Side-chain replacements in an antibody Fv directed at 6-carboxy-5,6,7,8-tetrahydropterin synthase

Target, from Taylorella equigenitalis: MKVVKTFNFDIAHLLDGHDGKCKNLHGHTYRLEVEVAGPVIEDGPKKGMVIDFADLKSVVDDLIIARMDHAFLYDSTNERETAIAQLLEGWNMKTYPFKHRTTAENISRHIFDLLRERLEGVNRVRLWETPSSYSECTFDDEI

Starting Fv: VH: EVQLQQSGAELVRPGALVKLSCKASGFRFTNAILHWVKQRPEQGLELIGWIRMNSGKTIYDPKFQDKASITADTSSNTAYLQLSSLTSEDTAVYYCARINILRFDYWGQGTTLTVSS VL: DIKMTQSPSSMSASLGESVTITCKASRDIEGFLSWYQQKPWKSPKTLIYYSDRLDDGVPSRFSGSGSGQDYSLTISSLESDDTATYYCLQDFELPWTFGSGTKLELK

The predicted pose of the binder on its target:
Amino acid sequence: MKVVKTFNFDIAHLLDGHDGKCKNLHGHTYRLEVEVAGPVIEDGPKKGMVIDFADLKSVVDDLIIARMDHAFLYDSTNERETAIAQLLEGWNMKTYPFKHRTTAENISRHIFDLLRERLEGVNRVRLWETPSSYSECTFDDEI
Amino acid sequence: EVQLQQSGAELVRPGALVKLSCKASGFRFTNAILHWVKQRPEQGLELIGWIRMNSGKTIYDPKFQDKASITADTSSNTAYLQLSSLTSEDTAVYYCARINILRFDYWGQGTTLTVSS
Amino acid sequence: DIKMTQSPSSMSASLGESVTITCKASRDIEGFLSWYQQKPWKSPKTLIYYSDRLDDGVPSRFSGSGSGQDYSLTISSLESDDTATYYCLQDFELPWTFGSGTKLELK
């Protein structure tokens, strides 16, 4: 049995060295789908559920939304992106470091890995950059 | 009921290799995230590493990278901790634990390992 | 690695008193701190996660607080069953690290 919950968060970033528009500072309103798979719980106050949606919400809110929403996402291995992050941090603004370029693929994989470290049954993460395009990470994509 | 049943106490010589087991029942093992934890009286608790059961992916604390190997057999619902090149520093109680919803919700009973010359 | 400095290392207190155990992280851990209770000869048990959330079945006399680098576990109205060692754990950044523990004895 599978259940899915959807979340939204806003970010700003740039892809330093990109040969198109993404080299410029810009924003996204991401839609995040988190899918949990497992058997239906048979006993206790959660009986009849794969996971309580309140628990799923709490985990995703704490690990992802609270930390990335309204943040400048940046590649901490990139000098120019890091310099921007340091400036923003000096103004007490919110930043979030990645160890890779902040593409939808790398962001969705990072989210998937964080969730799977702390939540059983995370089956798939889907991150929509636009209403018509998304990046998806499943356990088959783990290295 | 959810249970993590660990293998019995081990007494081994320095330089040997040992494989500890943790058998799960009462939950879907293939979706589980299992950690191994070392406890020595004066050193407290130390995380060794963990395994995602469905992919077999492991992550280790760097201090255990060359000491420990974590594996799983989903057909037997069993996770394993292998410790190599044993020394007196490896004498400890070893726990397996399941992480779910931001915390360790179930622990095995512990396995005492004694490394004695 | 994030270092967890837990204090005190041991303490004694009387039935019905309140006690506070502290953990200090070497860096901001954004509330990703949990508290565990280990009774003699038993496995650890979760009390608190995400700094202040009580785990299922844990009495409300246990409470957690803190932010940034500084966190506390408070046990109000101590009972004899509270004799144990208490550990904090940061789960903000790998490798996750425990505090050194606080041994609580009643009397």

The site comprised a helical stretch from Asp55 to Arg67, a helix and loop from Arg116 to Gly121, and neighbouring residues around Pro39 and Glu142. Numbering is sequential along each chain. Antibody residues are labelled heavy or light, and all others belong to the target. All structures and binding effects were model predictions, which experiments might not reproduce.

(1) The first variant combined heavy Arg28→Val + Ser55→Val + Ile99→Arg. The original residues respectively touched Pro39, hydrogen-bonded to Glu142 and grazed Glu117. The variant was predicted to weaken binding greatly relative to the starting design. It could not be placed reliably on the target, and no single replacement could be blamed.

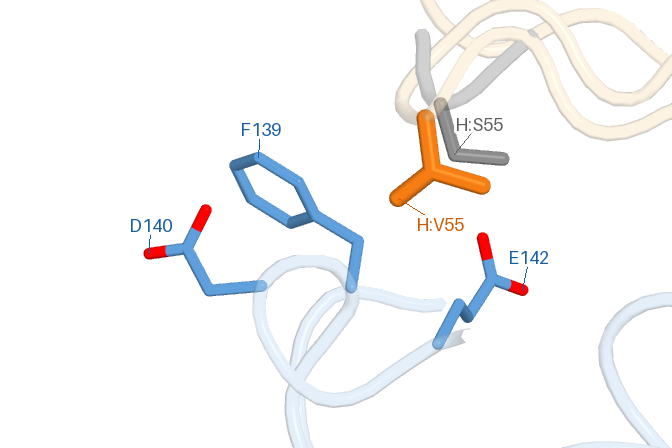
Heavy Ser55→Val, overlaid on the earlier pose near Phe139, Asp140 and Glu142, with the old side chain gray, the new one orange and target residues blue. Here and below, any dashes link polar atoms that lie close in one sampled model; the discussion ignores those that don't recur across predictions.

(2) Heavy Ile33→Arg replaced a side chain resting against Leu119 and Glu120. It underperformed in silico. The arginine formed a salt bridge with Glu117, but heavy Trp50 lost that residue and heavy Asn31 lost its hydrogen bond to the Ala37 backbone. The long side chain may have crowded its neighbours.

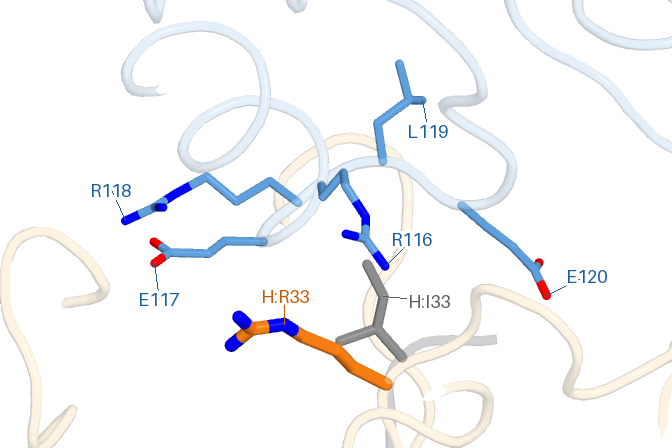
Heavy Ile33→Arg beside target residues Arg116 to Glu120.

(3) Heavy Arg52→His + light Arg53→Thr + light Trp96→Gln altered three contacting residues. Heavy Arg52 had paired with Glu142, light Arg53 had bonded to Ser58 and Asp62, and light Trp96 had lain against Glu117 and Arg118. A large predicted loss followed, with no dependable binding geometry. Removing two salt bridges and an aromatic surface together was plausibly too costly.

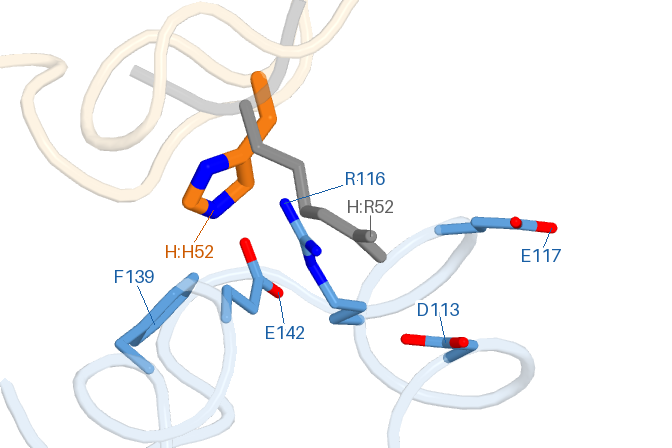
Heavy Arg52→His near Asp113, Arg116, Glu117, Phe139 and Glu142.

(4) Heavy Arg98→Asn exchanged the salt-bridge partner of Glu120 for a short, neutral residue. This was predicted to destabilize the complex severely, and the docking became uncertain. The position probably needed arginine's reach, its charge or both.

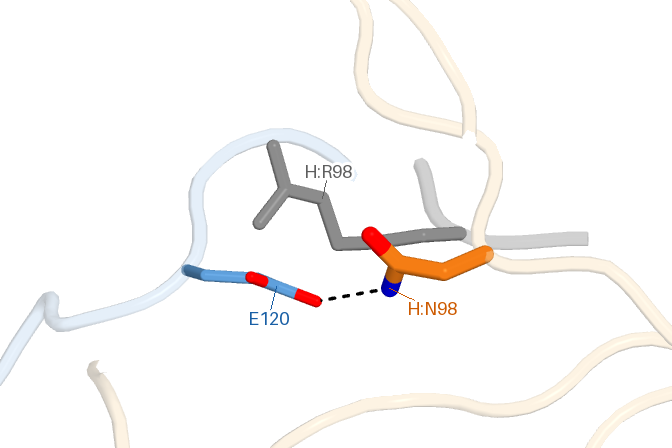
Heavy Arg98→Asn opposite Glu120.

(5) Heavy Ala32→Ile enlarged a residue at the fringe of Glu120. Predicted binding was essentially unchanged, and the starting design remained the current lead. Isoleucine likewise made little contact. New hydrogen bonds from heavy Arg28 to the Pro39 and Val50 backbones were perhaps offset by heavy Asn31 losing Ala37 and Gly121.

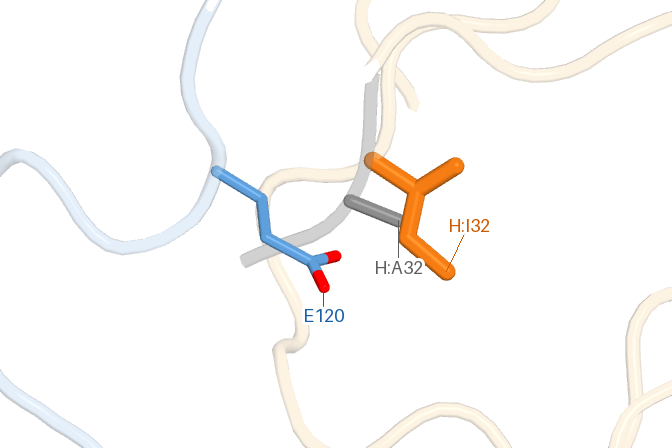
Heavy Ala32→Ile next to Glu120.

(6) Heavy Lys57→Arg modified a residue that only brushed Glu142 and Ile143. The variant performed about equally in silico and was not retained. Arginine reached Asp113, but the salt bridge brought no evident benefit, possibly because exposed ion pairs compete with water.

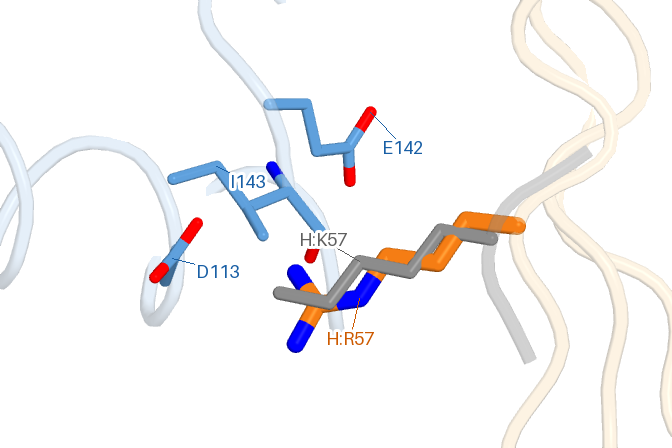
Heavy Lys57→Arg with Asp113, Glu142 and Ile143.

(7) Heavy Ile33→Ser shortened the side chain that met Leu119 and Glu120. It was predicted to strengthen binding and became the current lead. Serine itself only skimmed Arg116, but heavy Ala32 now touched Glu120, while heavy Ile99 and the backbone of light Phe92 engaged Arg118. Together with variant 2, this suggested that a small residue let the surrounding loops settle against the target.

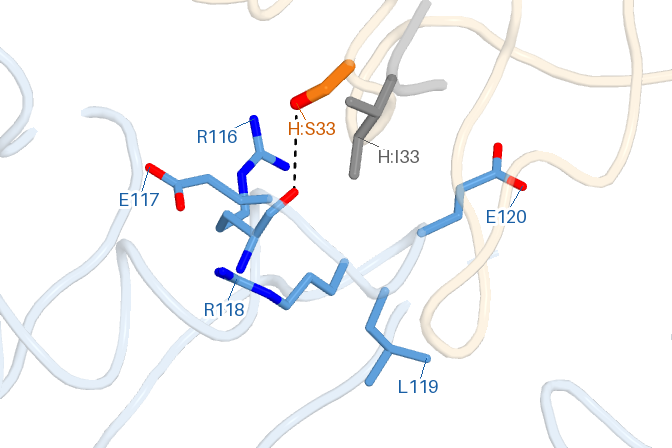
Heavy Ile33→Ser alongside target residues Arg116 to Glu120.

(8) Light Phe32→His changed the ring lying against Leu63 and Arg67. The result was inferior to the current lead by the score. Histidine made only marginal contact, and hydrogen bonds from light Arg53 to Ser58 and light Phe92 to Arg118 disappeared. The smaller ring apparently gave up packing without supplying a polar bond in return.

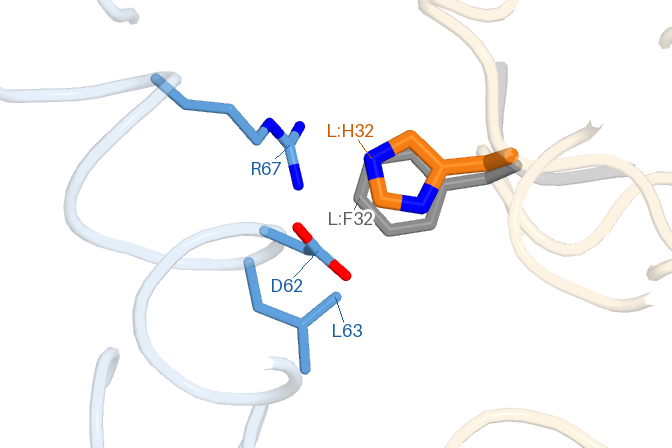
Light Phe32→His facing Asp62, Leu63 and Arg67.

(9) Heavy Asn100→Tyr replaced an amide hydrogen-bonded to the Glu120 backbone. The outcome was a predicted loss. Tyrosine lacked that bond and sat loosely near Ile51, Arg118 and Glu120, while light Glu30 and Phe32 lost hold of Arg67. Its bulk may have shifted the whole Fv.

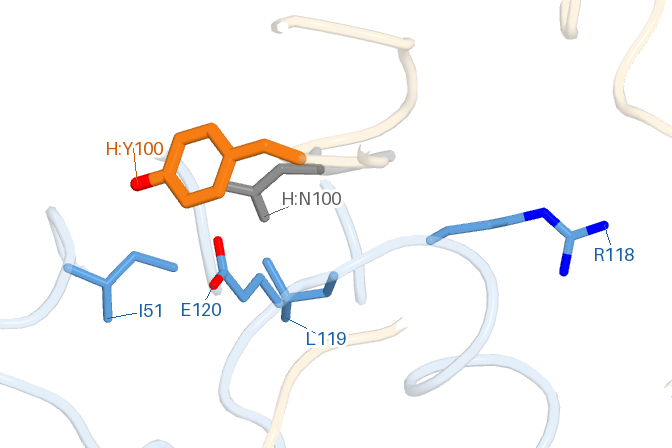
Heavy Asn100→Tyr among Ile51, Arg118, Leu119 and Glu120.

(10) Heavy Asn54→Lys lengthened a residue that, in the current lead, scarcely reached Phe139. No appreciable change was predicted, and it was set aside. Lysine leaned on Phe139 and paired with Asp140, so a second added salt bridge at the periphery had yielded no net gain.

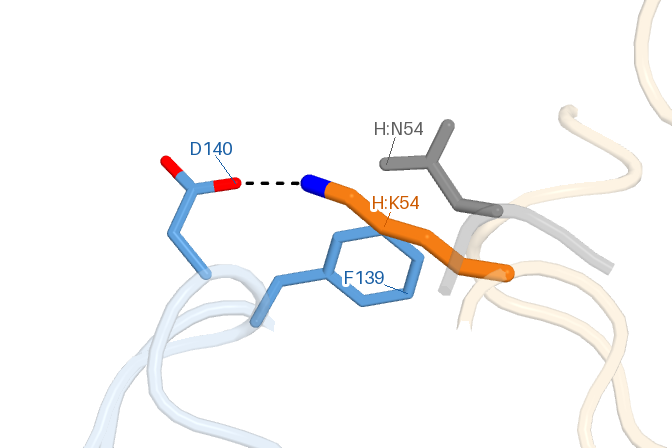
Heavy Asn54→Lys near Phe139 and Asp140.

(11) Heavy Asn31→Arg altered a residue that touched Phe139 and shared a backbone hydrogen bond with Gly121. The variant was comparable by the score and was not kept. Arginine retained Phe139 and bonded to Asn123, but light-chain hydrogen bonds to Ser58 and Arg118 were lost, suggesting a roughly even exchange.

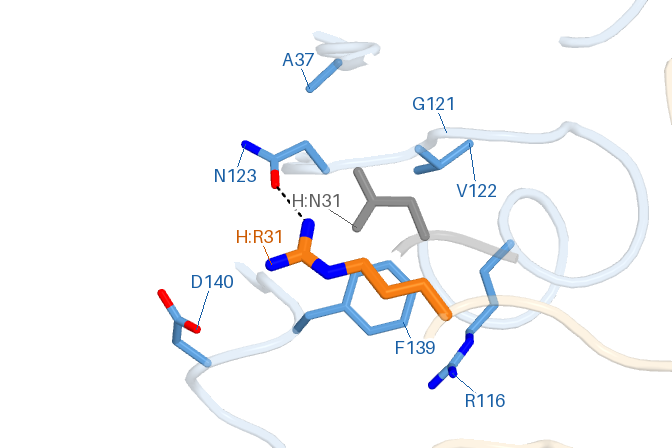
Heavy Asn31→Arg with Ala37, Arg116, Gly121, Asn123 and Phe139.

(12) Light Phe32→Gln substituted a flexible amide for the ring against Leu63 and Arg67. It outperformed the current lead in silico and took its place. Glutamine kept the Leu63 contact and hydrogen-bonded to Arg67, which light Glu30 now also packed against. Unlike histidine, it seemed able to serve both the nonpolar and the charged neighbour.

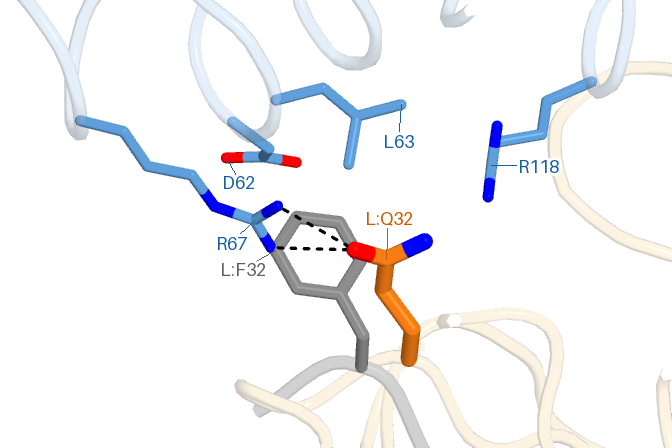
Light Phe32→Gln amid Asp62, Leu63, Arg67 and Arg118.

(13) Heavy Asn31→Asp + heavy Asn54→Val + light Asp91→His were introduced together. Heavy Asn31 had touched Gly121 and Phe139, heavy Asn54 had hydrogen-bonded to Arg116 and Phe139, and light Asp91 had formed a salt bridge with Arg118. The combination was predicted to weaken binding sharply and gave no trustworthy model of the complex. Loss of the acid facing Arg118 was a plausible cause, but it was not isolated.

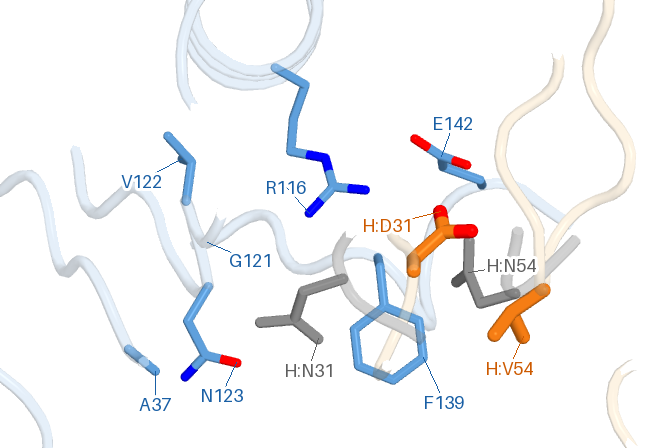
Heavy Asn31→Asp and Asn54→Val near Arg116, Gly121, Phe139 and Glu142.

(14) Heavy Arg98→Met + Ile99→Asn + Leu102→His reworked the third heavy-chain loop. These residues had contacted Glu120, Arg118 and the Val59/Leu63/Arg118 surface, respectively. The variant was far inferior by the score, and its placement was unresolved. This was consistent with the sensitivity of heavy Arg98 in variant 4, although making two hydrophobic residues polar could also have contributed.

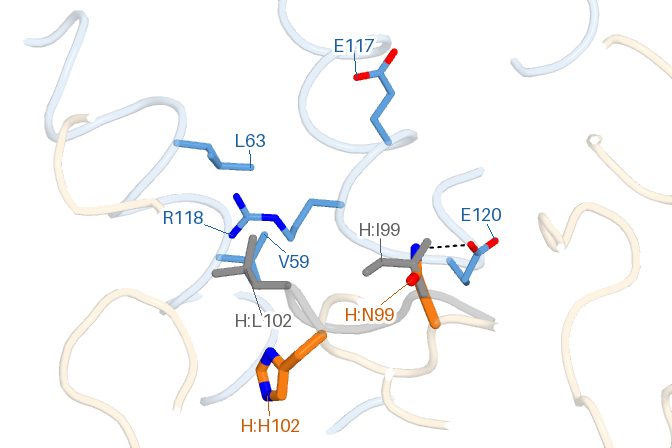
Heavy Leu102→His and Ile99→Asn with Val59, Leu63, Glu117, Arg118 and Glu120.

(15) Heavy Asn31→Asp alone placed an acid at the position touching Gly121 and Phe139. It was neutral in silico, and the current lead stood. Its backbone bonded to Arg116 and Gly121, while heavy Asn54 lost its bonds to Arg116 and Phe139. This replacement by itself therefore did not account for variant 13.

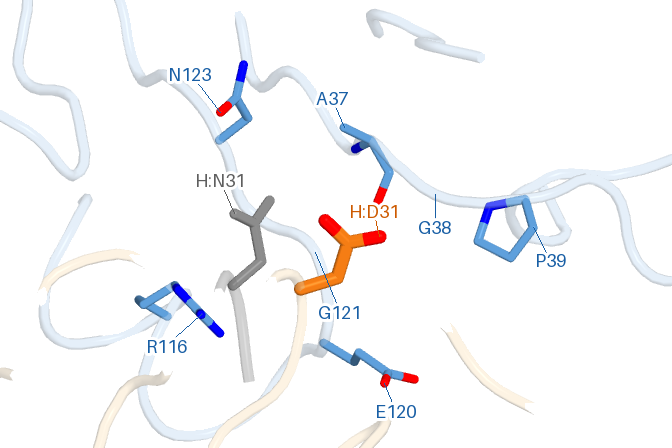
Heavy Asn31→Asp near Ala37, Pro39, Arg116, Gly121 and Asn123.

(16) Heavy Ala32→Pro + Trp50→Arg + Ile101→His changed all three heavy-chain loops. Heavy Ala32 had grazed Arg116 and Glu120, heavy Trp50 had rested on Glu117, and heavy Ile101 had touched Asp55 and shared a backbone bond with Arg118. The set was predicted to stabilize the complex and became the current lead. Heavy Arg50 formed a salt bridge with Glu117, heavy His101 added Val59 to the existing contacts, and heavy Pro32 stayed marginal. Charge complementarity at Glu117 may have helped, but the three contributions could not be separated.

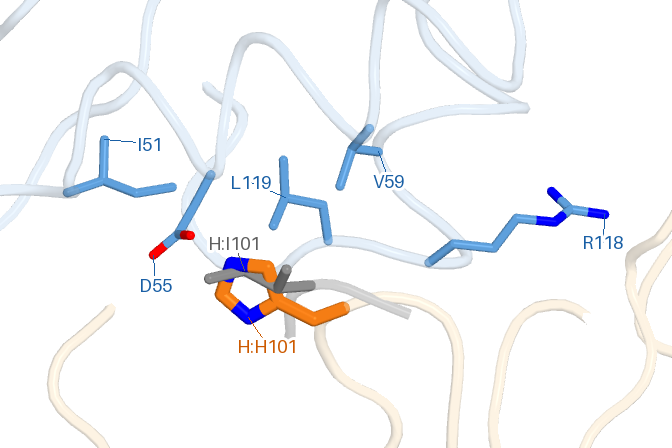
Heavy Ile101→His with Ile51, Asp55, Val59, Arg118 and Leu119.

Variant 16 was the best design overall, carrying heavy Ala32→Pro + Ile33→Ser + Trp50→Arg + Ile101→His and light Phe32→Gln. Its interface was modelled with confidence and represented a large predicted gain over the start.

Final Fv: VH: EVQLQQSGAELVRPGALVKLSCKASGFRFTNPSLHWVKQRPEQGLELIGRIRMNSGKTIYDPKFQDKASITADTSSNTAYLQLSSLTSEDTAVYYCARINHLRFDYWGQGTTLTVSS VL: DIKMTQSPSSMSASLGESVTITCKASRDIEGQLSWYQQKPWKSPKTLIYYSDRLDDGVPSRFSGSGSGQDYSLTISSLESDDTATYYCLQDFELPWTFGSGTKLELK

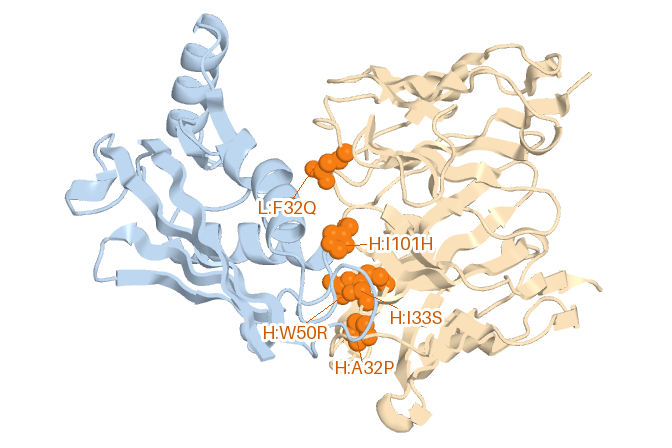
The final complex, with the target pale blue, the Fv pale orange and side chains differing from the start as orange spheres.

The predictions favored a binder centred on target Glu117 to Glu120. Arg118 was held by the acid of light Asp91, the ring of light Trp96 and backbone bonds from heavy His101 and Leu102. Glu120 was best met by a long, basic side chain at heavy 98 and a compact hydrogen-bonding amide at heavy 100. Arginines at heavy 50 and 52 complemented Glu117, although their individual value was not established.

Along the adjacent helix, the preferred design placed hydrophobic heavy Leu102 against Leu63, basic light Arg53 against Asp62, and acidic light Glu30 against Arg67. The two gains traceable to single replacements came from a small residue at heavy 33 and a flexible amide at light 32.

The predictions disfavored bulk at heavy 33 or 100, histidine at light 32, loss of heavy Arg98, and stripping several established contacts at once. Heavy 31, 32, 54 and 57 tolerated the single replacements tried, but extra salt bridges at the edge of the site brought no predicted advantage.